# Substitutions in a nanobody designed against LptE

The target is the LPS-assembly lipoprotein LptE from Lentisphaerota.

Target sequence: MKNIFAKSSFLLIASITFLFTGCGYHMGSLMHPQIKTIAIAPVTNNTMEYNLSAYMRQALSEEFCRDASLKVKSQEQADCILYCKVTKVKNTSTGMEDSTDNEITYRPAEWSIELTVEFTVVIPGRPEPLITTREVTQAATYQVMNDQVTARTNGLKQACRSVSEDVVEFTTEAW

Starting nanobody: QVQLQESGGGLVQPGGSLRLSCAASGTDVRKNDMGWYRQAPGKERELVASILTFDVTLYAESVEGRFTISRDNVKNTLYLQMNSLKPEDTAMYYCRDENRGSWGQGTQVTVSS

Co-folded model of the target and the binder:
Amino acid sequence: MKNIFAKSSFLLIASITFLFTGCGYHMGSLMHPQIKTIAIAPVTNNTMEYNLSAYMRQALSEEFCRDASLKVKSQEQADCILYCKVTKVKNTSTGMEDSTDNEITYRPAEWSIELTVEFTVVIPGRPEPLITTREVTQAATYQVMNDQVTARTNGLKQACRSVSEDVVEFTTEAW
Amino acid sequence: QVQLQESGGGLVQPGGSLRLSCAASGTDVRKNDMGWYRQAPGKERELVASILTFDVTLYAESVEGRFTISRDNVKNTLYLQMNSLKPEDTAMYYCRDENRGSWGQGTQVTVSS
């Protein structure tokens, strides 16, 4: 009984140790205890999409708040700064309208909107970025029923949220 | 294959200025993160300046305000303008393509009266 109990305790201790060493995750406060705050620099929009900078900034701010590892502050107050640039928006039909020549039928179309961003995280006064420049691509789908502009705008905002999840994950876990 | 060629080093008096150049081939200096490193005798190689694809420039505290990193798209060349040089800036200076991990062969900068 002593040997069985000791083996069970050893397995529990080993499991806890494996979780710490096997996860590959390090929360910001654990790996970089001096880095507790982040600023989001104005998002650069290299696309023709209207308002995309504002959508991305809002999505990034919301995702950092949801993750809670880093508190969003002004550039003057933050320990590090996120620079983000939207480089590509690609819109692709994934649901086809009926195109037979006997009848023009307009049906709700499903679209995919793919968003590509580059980002880096820097610490003011240090010559090496905290996170080297990385690229993230994510897509969202939307359906056009009655108002294509509204549906597409919602799809774009959803793509911004999906990209922001990856950006925040890389920012908080790549340390 | 990335090739990086540094030039512009030399002997200069304290307070003087030099401009280093790094001509690149096999890579686009606009599309990659680029850095200038230096190695003084008996010391480890250290990063002194970076320029990221965002045109964000980063500097070591020891050179902040004195050195300026830049690049020229037409010539595909990275630059380091070094002003107010001090004897402690004496080192071999290297450029690096941070994405590919490629190094130049270096150019010597000597600051001495």

Residues are numbered sequentially along each chain, not by an antibody scheme. All structures and effects on binding described here are computed, not measured.

The starting nanobody leans mostly on CDR2. Its F54 lies across target strand residues Y83, C84, K85, E118, F119 and T120, flanked by V56 on Y83 and L52 on T120, while the T53 backbone hydrogen-bonds to K85. Nearby, binder L58 rests on target V122 and the loop prolines P127 and P129. Binder S50 hydrogen-bonds to the P127 backbone, and framework residues L47 and A60 press against the same loop. From CDR1, D33 hydrogen-bonds to target T133.

Each step modifies the baseline, the best design so far, and is compared with it.

## Step 1: D33L+F54G+L58H

D33L+F54G+L58H is predicted to bind far more weakly. The variant has no reliable pose, so only the old contacts offer clues. Leucine cannot make D33's hydrogen bond to target T133, glycine removes the ring covering the strands, and histidine brings polarity to the V122 and proline patch. Any of these could be responsible.

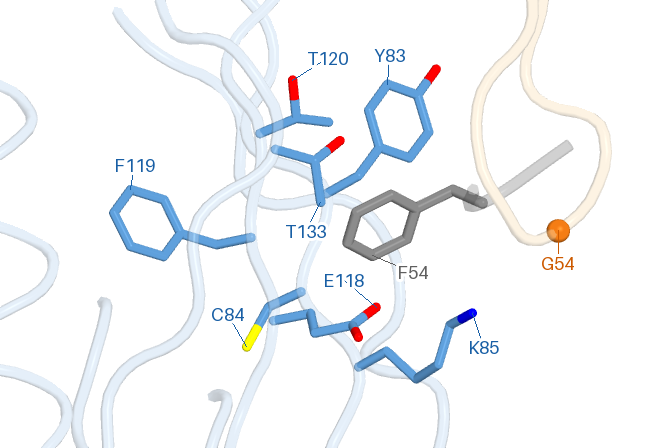
F54G, with the variant laid onto the earlier pose near target Y83, K85 and E118; the old side chain is gray, the new one orange and target residues blue. The close-ups each come from a single predicted structure, whose polar contacts are dashed; a bond that most other predictions lack is treated as absent in the text.

## Step 2: D28I+N99H

D28I+N99H ranks higher and becomes the baseline. Position 28 in CDR1 has no steady target contact before or after. In CDR3, N99 has none either, but H99 brushes target T132 and T133. The larger ring may extend the edge of the interface, though its effect cannot be separated from that of D28I.

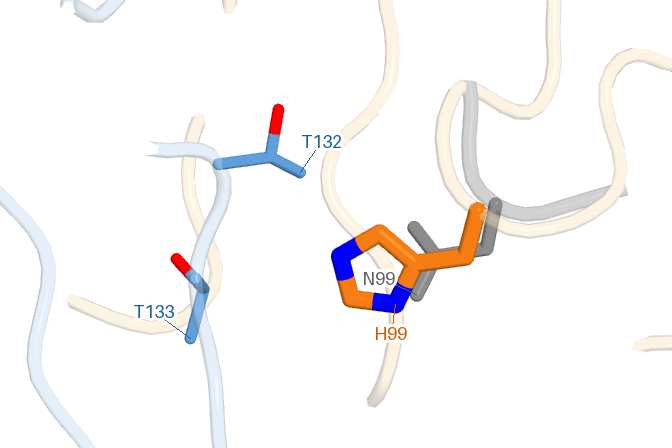
N99H beside target T132 and T133.

## Step 3: S50M+V56M

S50M+V56M is strongly disfavored by the calculation, and no dependable pose emerges. Methionine cannot replace the hydrogen bond from binder S50 to the target P127 backbone, and it is longer and more flexible than the V56 that sits on Y83. Either site may be too tight for it.

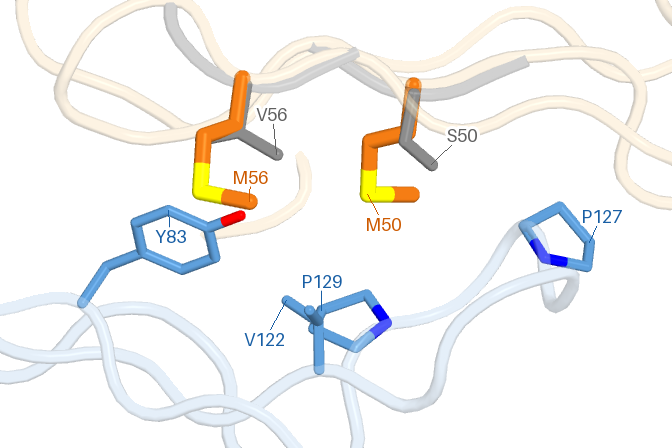
V56M and S50M, laid onto the earlier pose, near target Y83, V122, P127 and P129.

## Step 4: L58G+Y59L

L58G+Y59L is expected to hurt. Where L58 covers target V122, P127 and P129, glycine only grazes G125 through P127. Binder Y59 merely skims that loop, while L59 forms a backbone-to-backbone hydrogen bond with G125. S50 gains packing on P127, but L52 loses P129 and A60 loses P127. The new bond apparently does not make up for the lost nonpolar contact.

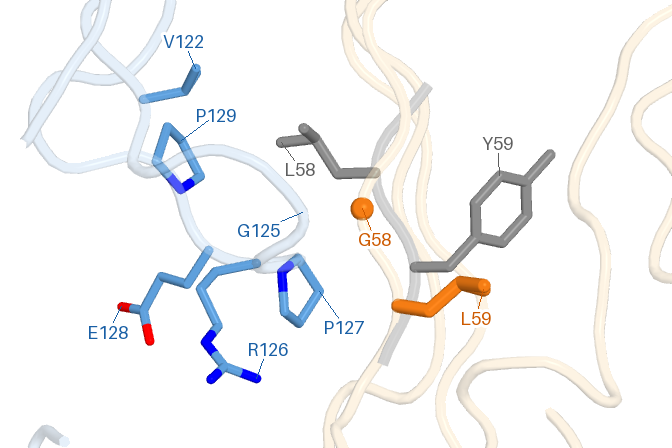
L58G and Y59L beside target V122 and the loop from G125 to P129.

## Step 5: S50P

S50P alone ranks lower. Proline packs against target P127 but has no donor for the hydrogen bond that serine makes to its backbone. Binder L58 also loses P129, and D33 loses the bond it makes to the T133 backbone in the baseline. The small hydroxyl side chain seems to help position the wider interface.

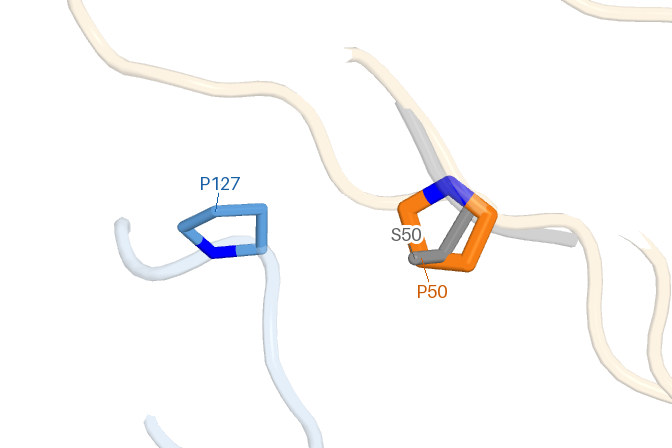
S50P beside target P127.

## Step 6: L58F

L58F is predicted to be strongly deleterious. The ring lies on target G125 and P127, giving up leucine's contacts with V122 and P129. Binder T53 gains a hydrogen bond to T133, but D33 loses its bonds there and L47 leaves E128. Hydrophobicity is evidently not enough: a flat ring probably fits this patch less well than branched leucine.

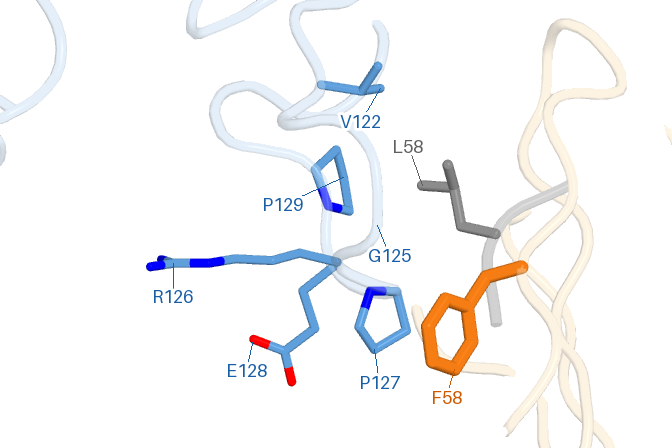
L58F beside target V122, P127 and P129.

## Step 7: F54W+L58T

F54W+L58T ranks far lower, with a pose too uncertain to read. Tryptophan adds bulk where binder F54 already lies snugly on the target strands, and threonine is shorter and more polar than the L58 spanning V122 and the prolines. The blame cannot be divided between them.

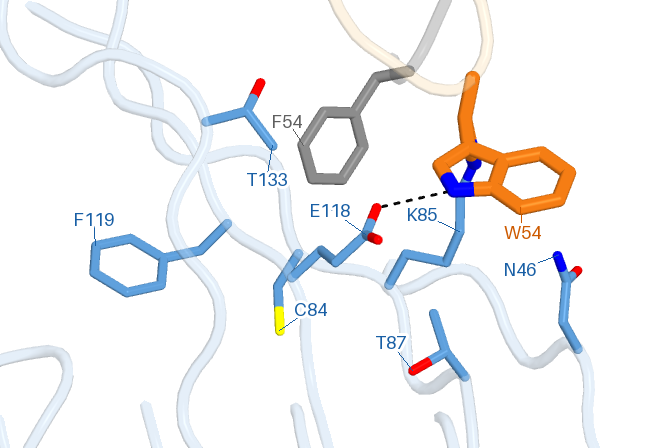
F54W near target C84, K85, E118 and F119.

## Step 8: F54Y

F54Y by itself is predicted to bind far more weakly, and the calculation settles on no pose. Tyrosine adds only a hydroxyl to the ring that contacts target Y83 through K85, E118 through T120, and T133. The site probably lacks either room or a hydrogen-bonding partner for that group.

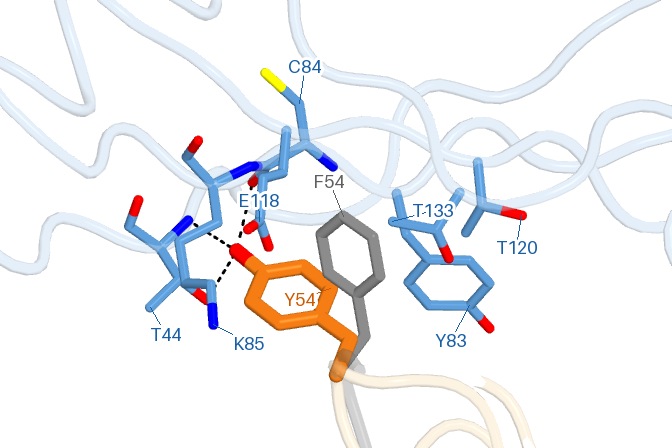
F54Y near target Y83, K85, E118 and T120.

## Step 9: D33Y+F54L+L58V

D33Y+F54L+L58V is expected to hurt badly, and its pose is unresolved. Tyrosine replaces the compact aspartate that touches target T132 and hydrogen-bonds to both the side chain and backbone of T133. Leucine is smaller than F54 on the strands, and valine has less reach than L58 toward the prolines. The result convicts no single substitution.

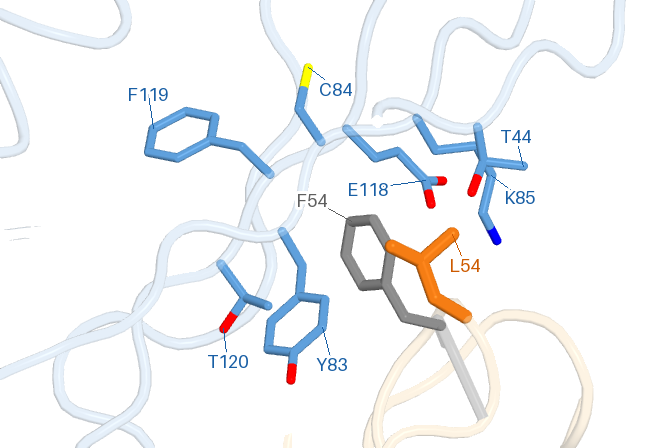
F54L, laid onto the earlier pose, near target Y83, K85, E118 and T120.

## Step 10: L52G+L58A

The calculation heavily disfavors L52G+L58A and finds no convincing pose. In the baseline, binder L52 covers target T120 and P129, while L58 covers V122, P127 and P129. Trimming both leucines probably hollows out the nonpolar middle of the interface.

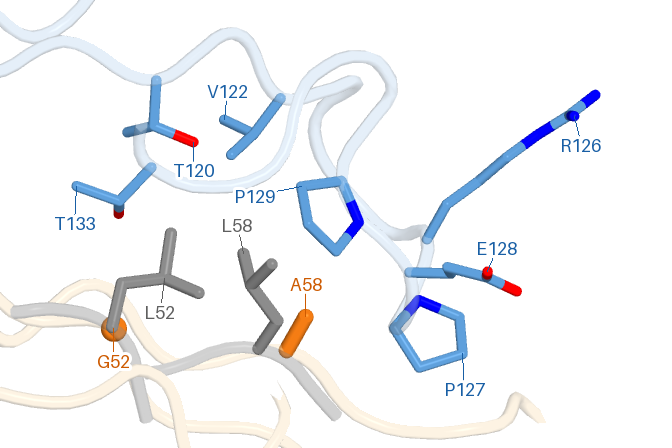
L58A and L52G near target T120, V122, P127 and P129.

## Step 11: L52I+Y59A

L52I+Y59A ranks far lower. Yet I52 still packs on target T120 and P129, A59 skims G125 through P127 as tyrosine did, and binder T53 gains a hydrogen bond to T133. The contacts do not explain the drop. Isoleucine's branching near the backbone or the loss of the tyrosine ring might matter.

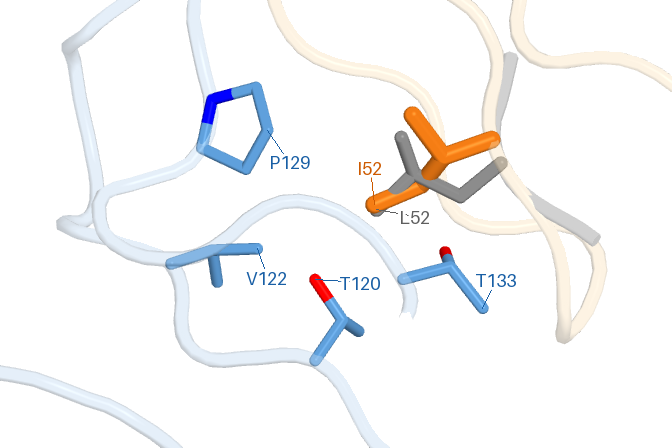
L52I beside target T120 and P129.

## Step 12: L58F+Y59F

L58F+Y59F is predicted to be highly deleterious and yields no trustworthy pose. Y59F only removes a hydroxyl from a binder residue at the fringe of the target's G125 to P127 loop. L58F, which forfeits V122 and P129 in step 6, is the likelier cause, and Y59F does not rescue it.

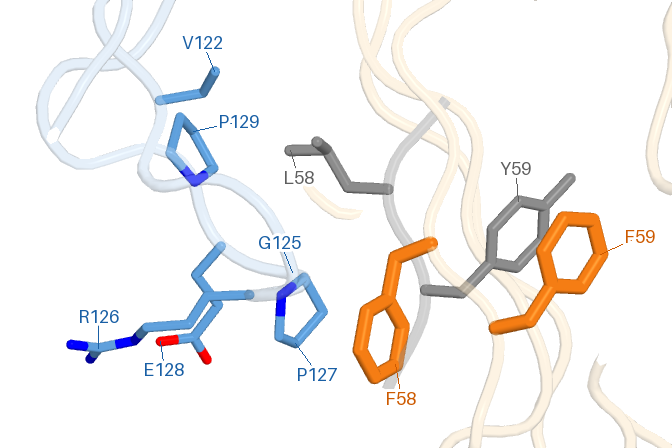
L58F and Y59F near target V122 and the loop from G125 to P129.

## Step 13: T53V

T53V is predicted to bind more tightly and joins the baseline. Binder T53 packs on target T133, hydrogen-bonds to E118 and bonds through its backbone to K85. Valine, nearly the same shape with a methyl in place of the hydroxyl, keeps only the T133 packing. Those bonds appear dispensable, perhaps because a nonpolar group costs less to take out of water.

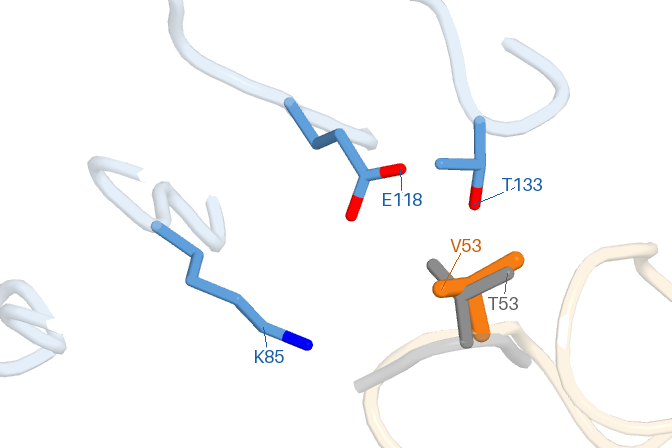
T53V near target K85, E118 and T133.

## Step 14: R30S+F54L+T57K

R30S+F54L+T57K is favored by the calculation, and all three substitutions are carried forward. Binder positions 30 and 57 make no steady target contact in either form. L54 retains target Y83, C84, K85, E118 and F119 while releasing T120 and T133. Leucine can therefore serve here, which casts suspicion on its companions in step 9, although the baseline has since changed. The contacts do not reveal which substitution brings the gain.

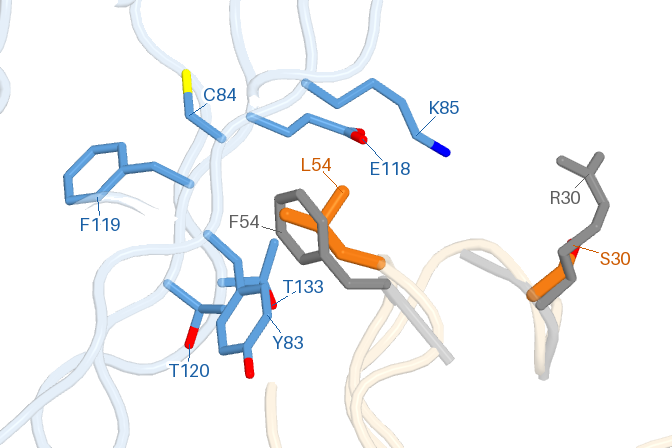
F54L and R30S, with target residues including Y83, K85, E118 and F119.

## Step 15: L52V

L52V is predicted to bind far more weakly. Valine still touches target T120 and P129, but neighboring binder L54 loses C84 and E118. A shorter side chain that branches near the backbone may shift CDR2 on the strands. Isoleucine in step 11 shares that branching, consistent with a need for leucine's particular shape.

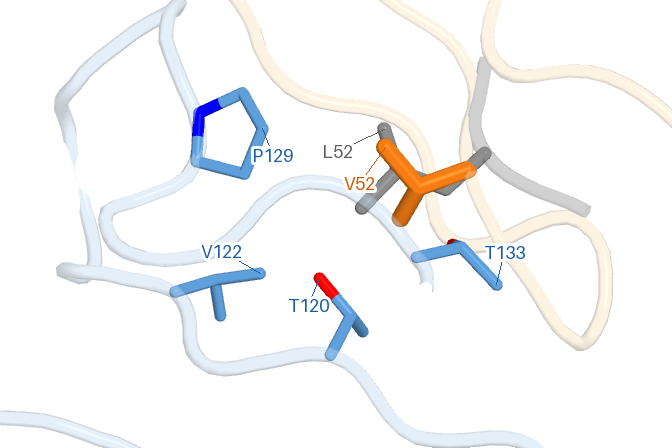
L52V beside target T120 and P129.

## Step 16: L54Q+L58W+Y59F

L54Q+L58W+Y59F ranks far lower, and no clear pose remains. Glutamine puts a polar amide where binder L54 packs on the target strands, and tryptophan is bulkier still than the phenylalanine already disfavored at 58. Both are plausible causes, while Y59F, at the loop's fringe, is never tested alone.

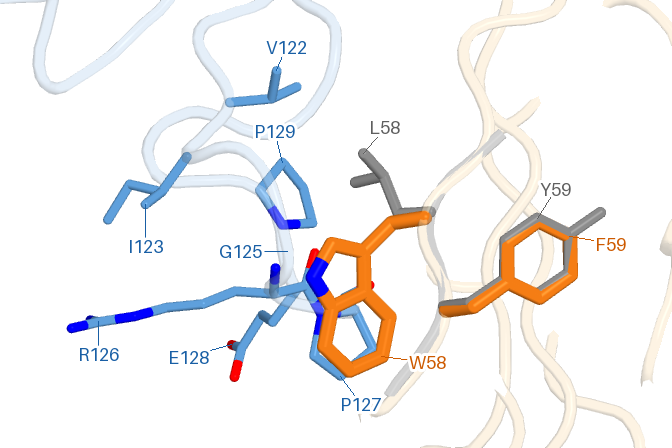
L58W and Y59F, laid onto the earlier pose, near target V122, P127 and P129.

## The final design

The best design is the one from step 14, carrying D28I+R30S+T53V+F54L+T57K+N99H. It ranks far higher than the start, and its predicted interface is confident.

Final nanobody: QVQLQESGGGLVQPGGSLRLSCAASGTIVSKNDMGWYRQAPGKERELVASILVLDVKLYAESVEGRFTISRDNVKNTLYLQMNSLKPEDTAMYYCRDEHRGSWGQGTQVTVSS

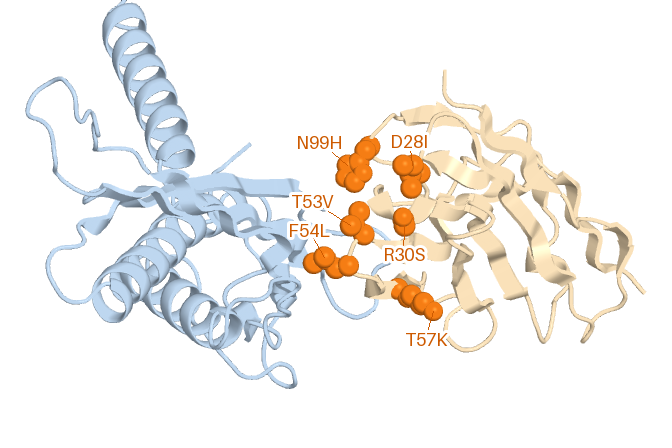
The whole final complex, with the target pale blue, the binder pale orange and side chains that differ from the start as orange spheres.

## What this target wants from a binder

The predictions favor a close-fitting, nonpolar CDR2. Binder L52 spans target T120 and P129, and L58 spans V122, P127 and P129. Every variant that replaces either leucine ranks lower, though only L52V and L58F are tested alone. Position 54 covers the strands around Y83, K85 and E118 with leucine or phenylalanine. Valine is preferred to threonine at 53, against T133, while V56 rests on Y83 and framework L47 and A60 support the P127 loop.

Polar side chains are favored where they reach target backbone. Binder S50 bonds to P127, and D33 and H99 both bond to T133 in the final model, although neither of those two positions is varied alone.

The calculations argue against tyrosine at 54, phenylalanine at 58, valine at 52 and proline at 50. From combined substitutions, they also caution against glycine, tryptophan or glutamine at 54 and methionine at 50 or 56. An extra hydrogen bond is no guarantee of improvement here, and preserving the fit of the nonpolar core appears to matter more.